The target is an FMN-binding protein from a Gammaproteobacteria bacterium.

Target sequence: MKRLFSNCVLWLALVSSACADTYQSPEDFLRETFAGTVPKPAVLWLTGAVREQTKAILGHEPSQLRVRYWQQGQRSAWILDEIGKEKPITTGIVIDANRIERIRVLAFRESRGWEVRHSFFTDQFKQRGLTEDQKLDGPIDGISGATLSVRALTNLARLALYFHRQIPATTHVTP

Starting nanobody, numbered sequentially: QVQLQESGGGLVQPGGSLRLSCAASGTVSEYSEMGWYRQAPGKERELVASILLGIPPKYAESVEGRFTISRDNVKNTLYLQMNSLKPEDTAMYYCRDFLRNSWGQGTQVTVSS

The predicted pose of the binder on its target:
């Protein structure tokens, strides 16, 4: 699948990177989350029931074979991508005790829908959990003109909460 | 946008070696999983090897011990070292960036005596 979305406006010939904004690197997000000492990543395989639920949450087949995560105590961190309209939105999500501690857009690559990065939208996810039918346990107000990006972030929030339940729970520091 | 270009394929005798390269242009996240797939005539495309930063590489059972995947993030290049090649390794080999679900055009590997 080739990206069909050109650079932000008419600038393909001038600055091809103008439509992609990186607001924070995944490395910096992780360092911030874990106060400097980032645990070794572990892997969640997207197979079997996990794959089927990922598909159900996203509304499409996942392209990834496995997802890295970083876990410390009851916290897990996730760096996840989901297509907004045509390009991936890279989102960092921290789950603490099965609730969203933080969700942050790390990179945005389209000319529309960037409003989802702002705190008036992302703060709505704080302390949300996941219901038994894999929905957020409270409403998220959308953004006019950013519907696909809102859907993408909302689905990634649901996905991170679901994934957190699939990784080893409560086993603190096994060598 | 990421564009991927494979090279290094060719004709080789059984037992020989080849090294495939995949040059990536554009923004490639060092955190993105990348991999090699192959497709033999009349067969579906299959995963050969994949590499994800900080995690041991994954290999198809049929190539484990013979093939080695590696990645140079400075050169933005993915490699596949193929040793002890067999006729059943004959296929078109494709590079993939999982993050963007991007594919290269492929490079042909033919193993025959």
């Amino acid at each position: 699948m080739k990206r069909l979305f050109s650079n932000c406006v008419l600038w393909l010939a001038l600055v091809s990177s103008a439509c992609a904004d990186t607001y924070q690197s995944p490395e910096d997000f992780l360092r911030e989350t874990f106060a400097g000492t980032v645990p070794k990543p572990a892997v969640l395989w997207l197979t079997g029931a996990v794959r089927e639920q990922t598909k159900a949450i996203l509304g499409h087949e996942p392209s990834q074979l496995r997802v890295r995560y970083w876990q410390q105590g009851q916290r897990s961190a996730w760096i996840l991508d989901e297509i907004g309209k045509e390009k991936p939105i890279t989102t960092g999500i921290v789950i603490d005790a099965n609730r969203i501690e933080r969700i942050r857009v790390l990179a945005f690559r389209e000319s529309r829908g960037w409003e989802v990065r702002h705190s008036f939208f992302t703060d709505q996810f704080k302390q949300r959990g996941l219901t038994e039918d894999q929905k957020l346990d409270g409403p998220i107000d959308g953004i006019s003109g950013a519907t696909l990006s809102v859907r993408a972030l909302t689905n990634l929030a649901r996905l991170a909460l679901y994934f957190h339940r699939q990784i080893p729970a409560t086993t603190h520091v096994t060598p | 946008q990421v564009q991927l270009q494979e090279s290094g394929g060719g004709l080789v005798q059984p037992g020989g070696s080849l090294r495939l390269s995949c040059a990536a242009s554009g923004t490639v996240s060092e955190y993105s999983e990348m991999g090699w797939y192959r497709q033999a005539p009349g067969k579906e495309r299959e995963l050969v090897a994949s590499i994800l930063l900080g995690i041991p590489p994954k290999y198809a059972e049929s190539v484990e011990g013979r093939f080695t995947i590696s990645r140079d993030n400075v050169k933005n290049t993915l490699y596949l070292q193929m040793n002890s090649l067999k006729p059943e390794d004959t296929a078109m080999y494709y590079c993939r960036d999982f993050l963007r679900n991007s594919w290269g055009q492929g490079t042909q590997v033919t193993v025959s005596s």

All structures and binding effects here are model predictions, and experiments could tell a different story.

The binder's Lys58, in CDR2, rests against target Trp45, and its Leu99, in CDR3, against target Asp81. Should I worry that Lys58Ile and Leu99Phe might wreck binding?

Prediction: No, they should enhance it, and this candidate becomes the running best. Ile58 packs against target Trp45 and Arg66. Phe99 spreads across target Asp81, Ile83 and Pro88, with a backbone hydrogen bond to Ser63. Extra nonpolar contact probably helps, though either mutation could be responsible.

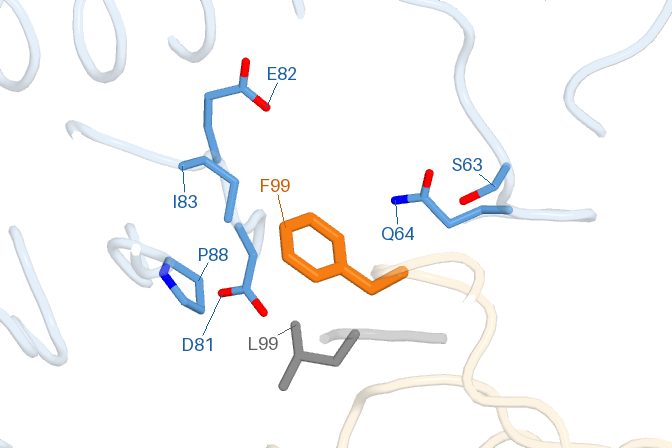
Leu99Phe near target Asp81, Ile83 and Pro88, with the old side chain gray, the new one orange and target residues blue. Throughout, dashed lines are the polar contacts of just the one model drawn; only those that persist from model to model count as bonds in the text.

The binder's Tyr31, in CDR1, touches target Pro26 and Arg68, while Ile58 lies against target Trp45 and Arg66. Does binding survive Tyr31Trp and Ile58Glu intact?

Prediction: No, it weakens sharply. Trp31 keeps only the Pro26 contact, and Glu58 trades its packing for a salt bridge to Arg66. An exposed charge pair may be poor compensation for lost packing, but this candidate cannot separate the mutations.

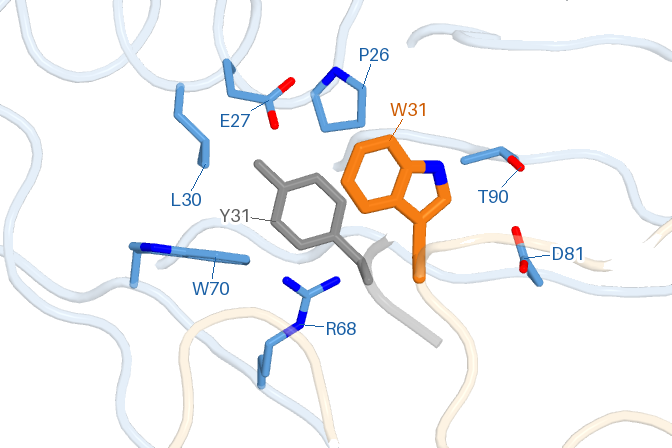
Tyr31Trp near target Pro26, Arg68 and Trp70.

The binder's Ser50, in CDR2, grazes target Leu65 and Arg66, and Phe99 covers target Asp81, Ile83 and Pro88. Any binding penalty from Ser50Thr and Phe99Tyr?

Prediction: Yes, a heavy one, with no reliable bound structure. The added methyl or hydroxyl might crowd the interface, but there are no contacts to check.

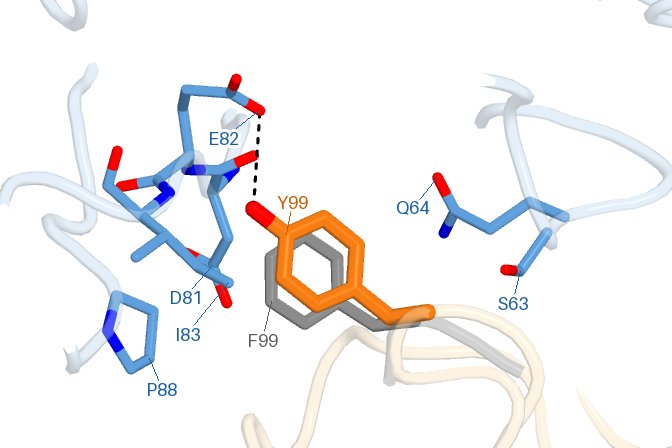
Phe99Tyr near target Asp81, Ile83 and Pro88.

Starting from those same binder residues and contacts, would I regret ordering Ser50Arg with Phe99Ile?

Prediction: Probably; binding gets far worse, and the binder's placement is uncertain. Arginine could be repelled by target Arg66, and isoleucine lacks the flat ring that covers Ile83 and Pro88.

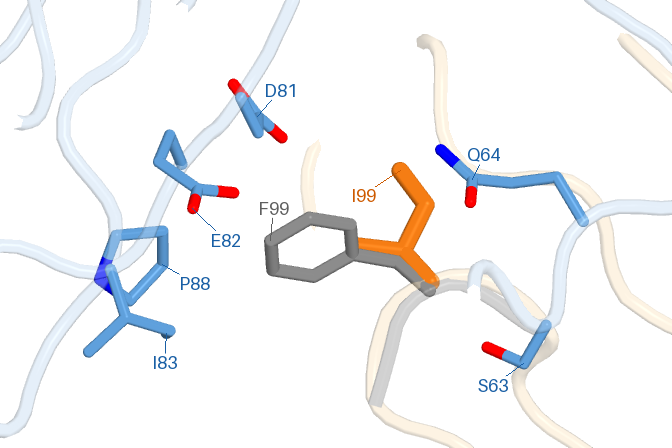
Phe99Ile, laid onto the earlier design's pose, near target Asp81, Ile83 and Pro88.

In the binder's CDR2, Leu52 nestles against target Arg66 and Arg68, and Pro56 brushes Arg66. Would Leu52Asp and Pro56Glu hurt how this binder sticks?

Prediction: Yes, badly, leaving no dependable pose. Acids look like natural partners for arginines, but these arginines may serve better as packing surfaces. Losing proline could also loosen the loop.

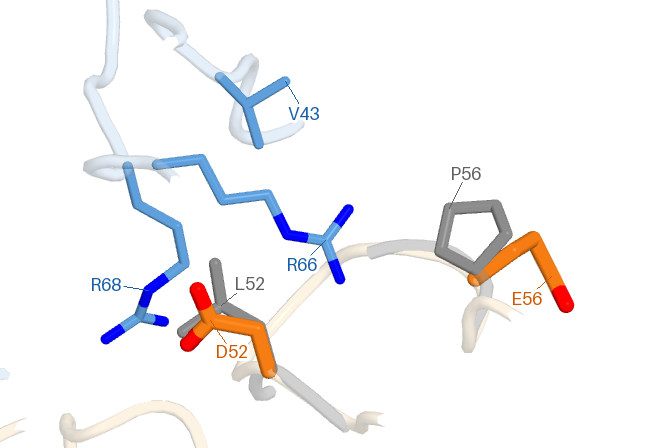
Leu52Asp and Pro56Glu, laid onto the earlier design's pose, near target Val43, Arg66 and Arg68.

The binder's Arg100, in CDR3, skims target Ser63, Ile83, Glu86, Lys87 and Pro88. How does Arg100Lys affect the favorability of binding?

Prediction: It goes down. Lys100 gains a hydrogen bond to the backbone of target Glu86, so the contacts don't explain the decline.

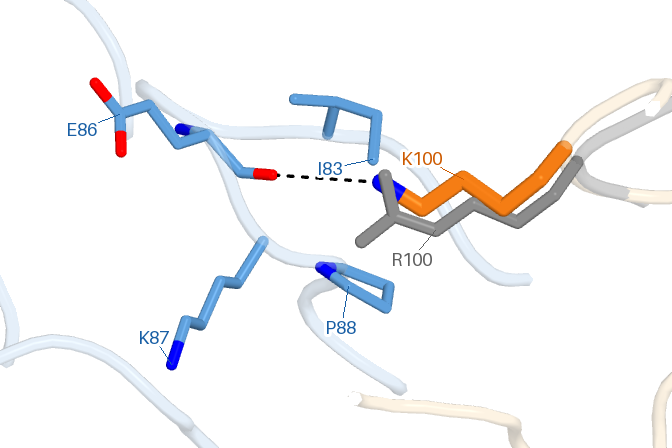
Arg100Lys near target Ile83, Glu86, Lys87 and Pro88.

The binder's Tyr31 still leans on target Pro26 and Arg68. Should I worry about Tyr31Trp alone?

Prediction: No, binding seems about the same, and the running best stands. Trp31 touches target Pro26, Glu27, Arg68 and Trp70 and has a backbone hydrogen bond to Arg68, all for no clear gain. This points to Ile58Glu as the likelier problem in the earlier pairing.

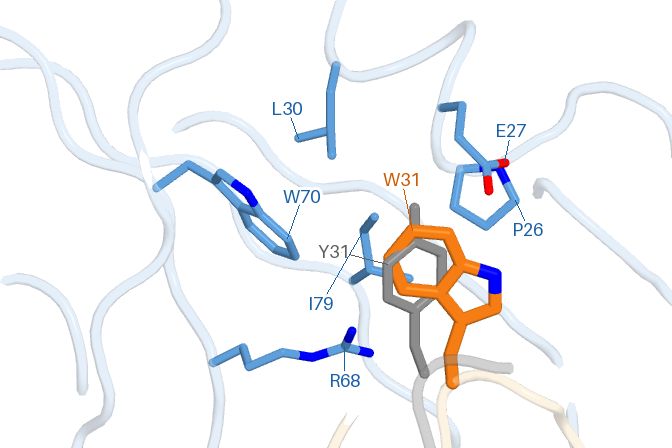
Tyr31Trp near target Pro26, Glu27, Arg68 and Trp70.

The binder's Phe98, in CDR3, sits against target Leu65 and hydrogen-bonds through its backbone to target Ser63. Does binding come through Phe98Trp intact?

Prediction: No, it weakens greatly. Trp98 keeps the bond and touches target Ser63, Gln64 and Leu65, but binder Asn101 loses Ser63, and CDR1 picks up new contacts. The larger ring may nudge the binder out of its preferred fit.

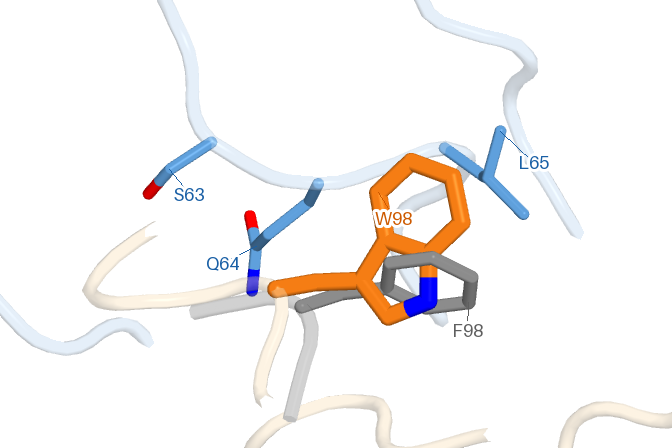
Phe98Trp against target Ser63, Gln64 and Leu65.

The binder's Leu52 contacts target Arg66 and Arg68, and Phe99 spans target Asp81, Ile83 and Pro88. Is there a penalty for Leu52Ile and Phe99Asn?

Prediction: Yes, a large one. Ile52 keeps only Arg68, and Asn99 merely grazes the target. Binder Arg100 forms a salt bridge with target Asp81 but comes close to the like-charged target Arg109. Thinner packing at both mutated sites is a plausible cause.

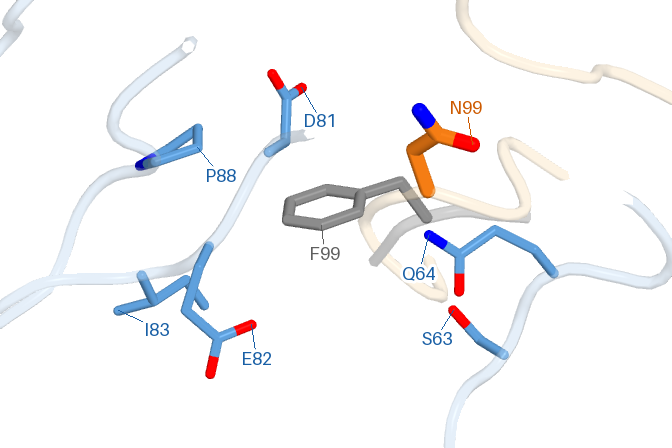
Phe99Asn near target Ser63, Gln64, Asp81 and Ile83.

The binder's Leu52 lies along those two target arginines, and Asn101, in CDR3, touches target Ser63. Are Leu52Asp and Asn101Asp an order I'd regret?

Prediction: Probably; binding is much worse, with no trustworthy pose. Both candidates carrying Asp52 fare this way, which suggests the site prefers a nonpolar side chain, though neither tests it alone.

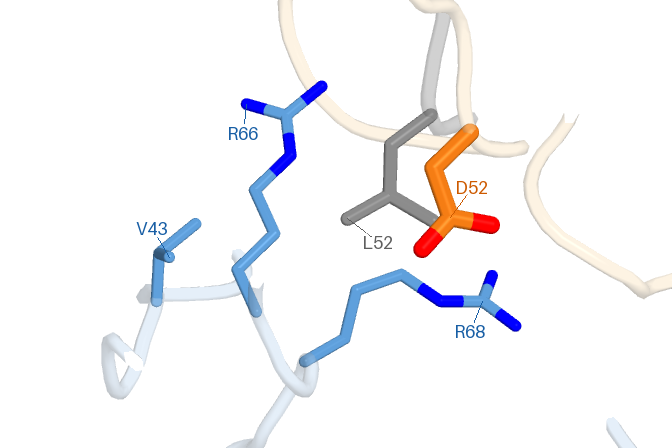
Leu52Asp near target Val43, Arg66 and Arg68.

The binder's Leu53, in CDR2, makes a backbone hydrogen bond to target Arg68, while Arg100 hovers by target Ile83 and its neighbors. Would Leu53Ile and Arg100Tyr hurt binding?

Prediction: No, they should help, and both join the running best. Ile53 keeps the bond, and Tyr100 settles against target Ile83. Elsewhere, binder Thr27 gains target Pro88 and binder Phe98 packs against target Ser63, while binder Tyr31 loses Arg68. A ring may suit Ile83 better than a charge does, but neither mutation is tested separately.

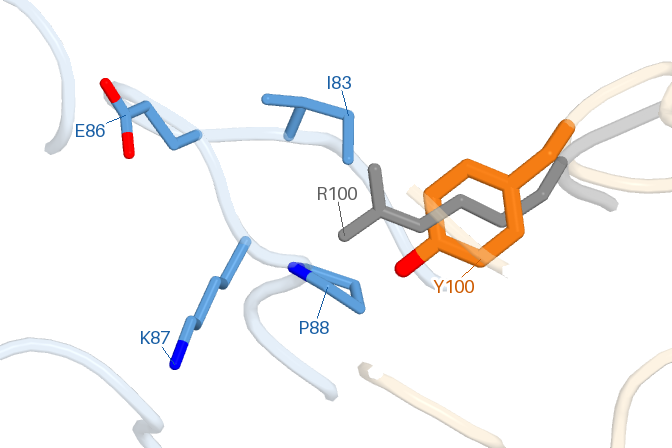
Arg100Tyr near target Ile83, Glu86, Lys87 and Pro88.

In the binder's CDR2, Gly54 just reaches target Pro41, and Ile55 fits against target Pro41, Val43 and Arg68. What do Gly54Glu and Ile55Arg do to the favorability of binding?

Prediction: It drops steeply, and no convincing complex emerges. Charges probably sit poorly on this largely nonpolar patch, and the loop may need glycine's flexibility.

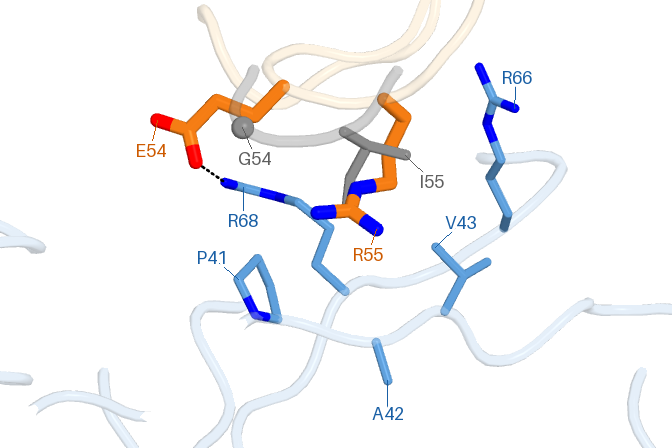
Gly54Glu and Ile55Arg near target Pro41, Val43 and Arg68.

In the binder's CDR3, Arg96 lightly touches target Ser63, and Phe99 now covers target Asp81, Glu82, Ile83 and Pro88. Should I fear that Arg96Trp and Phe99Tyr will spoil binding?

Prediction: Yes, it should worsen severely, with the pose left unresolved. Tyr99 has now appeared in two such candidates, so its hydroxyl may be unwelcome, although each time the other mutation could be to blame.

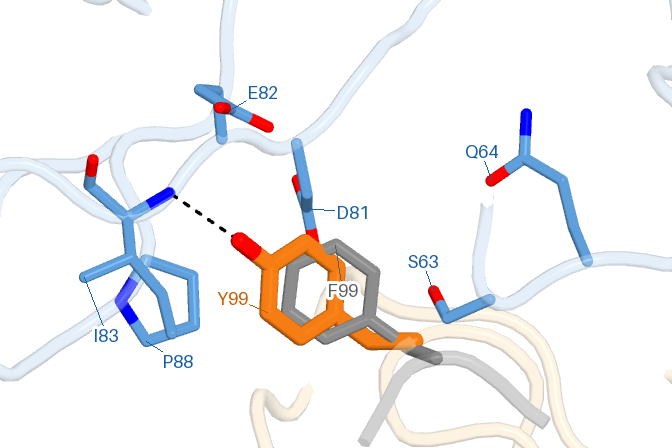
Phe99Tyr near target Asp81, Glu82, Ile83 and Pro88.

The binder's Thr27, in CDR1, rests on target Lys87 and Pro88, and Asn101 on target Ser63. Does binding withstand Thr27Asn and Asn101Ile?

Prediction: No, it weakens a great deal. Asn27 makes no lasting contact, while Ile101 still touches Ser63, and binder Pro56 gains a backbone hydrogen bond to target Arg66. Losing threonine's packing may matter, as may putting a greasy side chain beside serine.

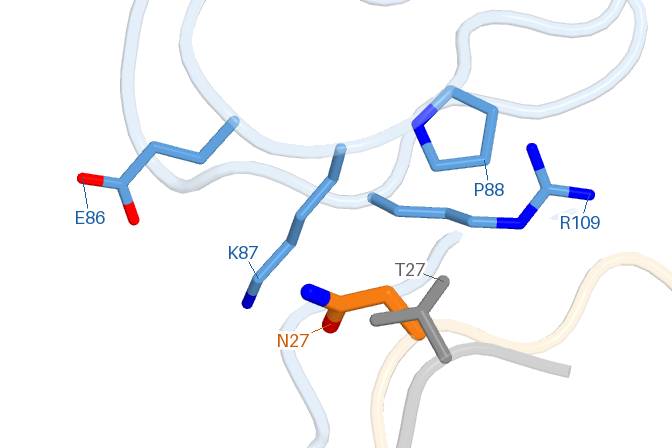
Thr27Asn near target Lys87 and Pro88.

The binder's Tyr31 now touches only target Pro26, while Phe99 has its broad footprint and backbone bond to target Ser63. Do Tyr31Val and Phe99Pro carry a binding penalty?

Prediction: Yes, a steep one, and the binder docks differently. Val31 touches target Thr22 and Pro26, and Pro99 retains just Asp81 and Pro88. Proline lacks both the aromatic ring and a backbone NH, so it may reshape CDR3.

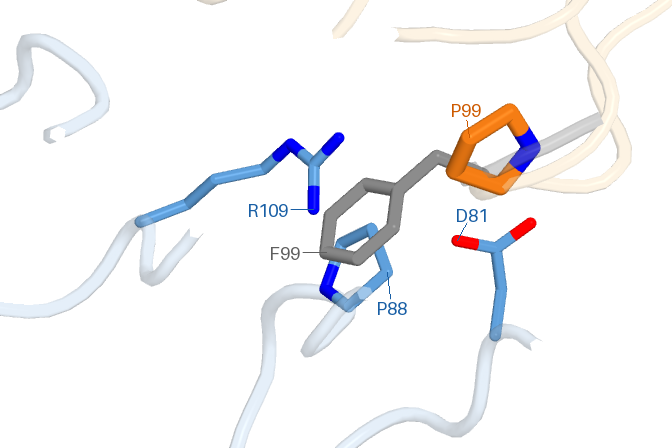
Phe99Pro, with the old binder laid onto the new pose, near target Asp81, Pro88 and Arg109.

With the binder's Tyr31 resting on target Pro26, would I regret ordering Tyr31Leu?

Prediction: No, binding improves, making this the running best. Leu31 keeps the Pro26 contact, while binder Phe99 loses its backbone bond to target Ser63. The contacts don't explain the gain, though leucine may simply fit Pro26 more comfortably than a ring.

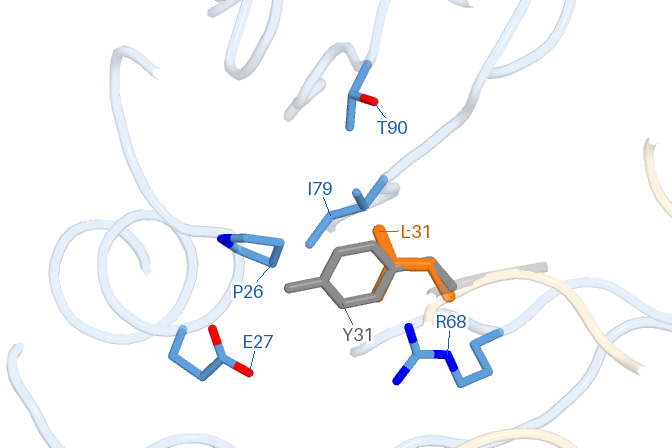
Tyr31Leu near target Pro26, Arg68 and Ile79.

That candidate is the best overall. It carries Tyr31Leu, Leu53Ile, Lys58Ile, Leu99Phe and Arg100Tyr, and is predicted to bind far better than the starting nanobody, with a confidently modelled interface.

Final sequence: QVQLQESGGGLVQPGGSLRLSCAASGTVSELSEMGWYRQAPGKERELVASILIGIPPIYAESVEGRFTISRDNVKNTLYLQMNSLKPEDTAMYYCRDFFYNSWGQGTQVTVSS

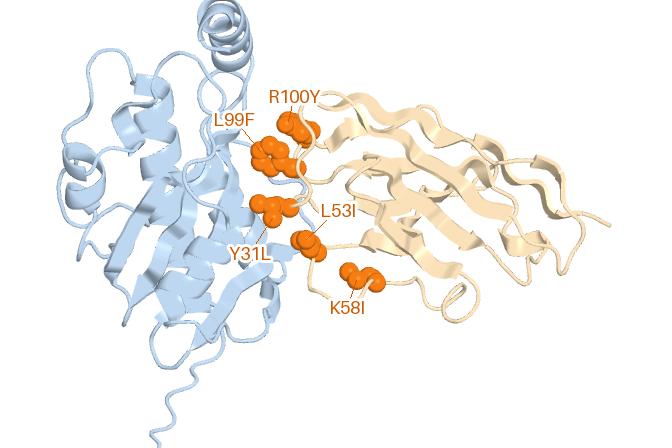
The final complex, with the target pale blue, the binder pale orange and the mutated side chains as orange spheres.

For this target, the predictions favor mostly nonpolar packing, even against charged residues. In CDR2, that means binder Leu52, Ile55 and Ile58 covering target Pro41, Val43, Trp45, Arg66 and Arg68. In CDR3, it means phenylalanine at binder position 98, against target Leu65, and at 99, across target Asp81 to Ile83 and Pro88. Binder Tyr100 belongs to an improving pair, though it has no firm contact in the final model. In CDR1, the predictions favor leucine at 31 for target Pro26, and keeping Thr27 beside target Pro88.

A few polar links complete the interface: binder Glu33 forms a salt bridge with target Arg66, and the backbones of binder Ile53 and Phe98 bond to target Arg68 and Ser63, respectively. The predictions discourage tryptophan at 98, lysine at 100, new charges in CDR2 and replacing Phe99, although the last two lessons rest on paired mutations.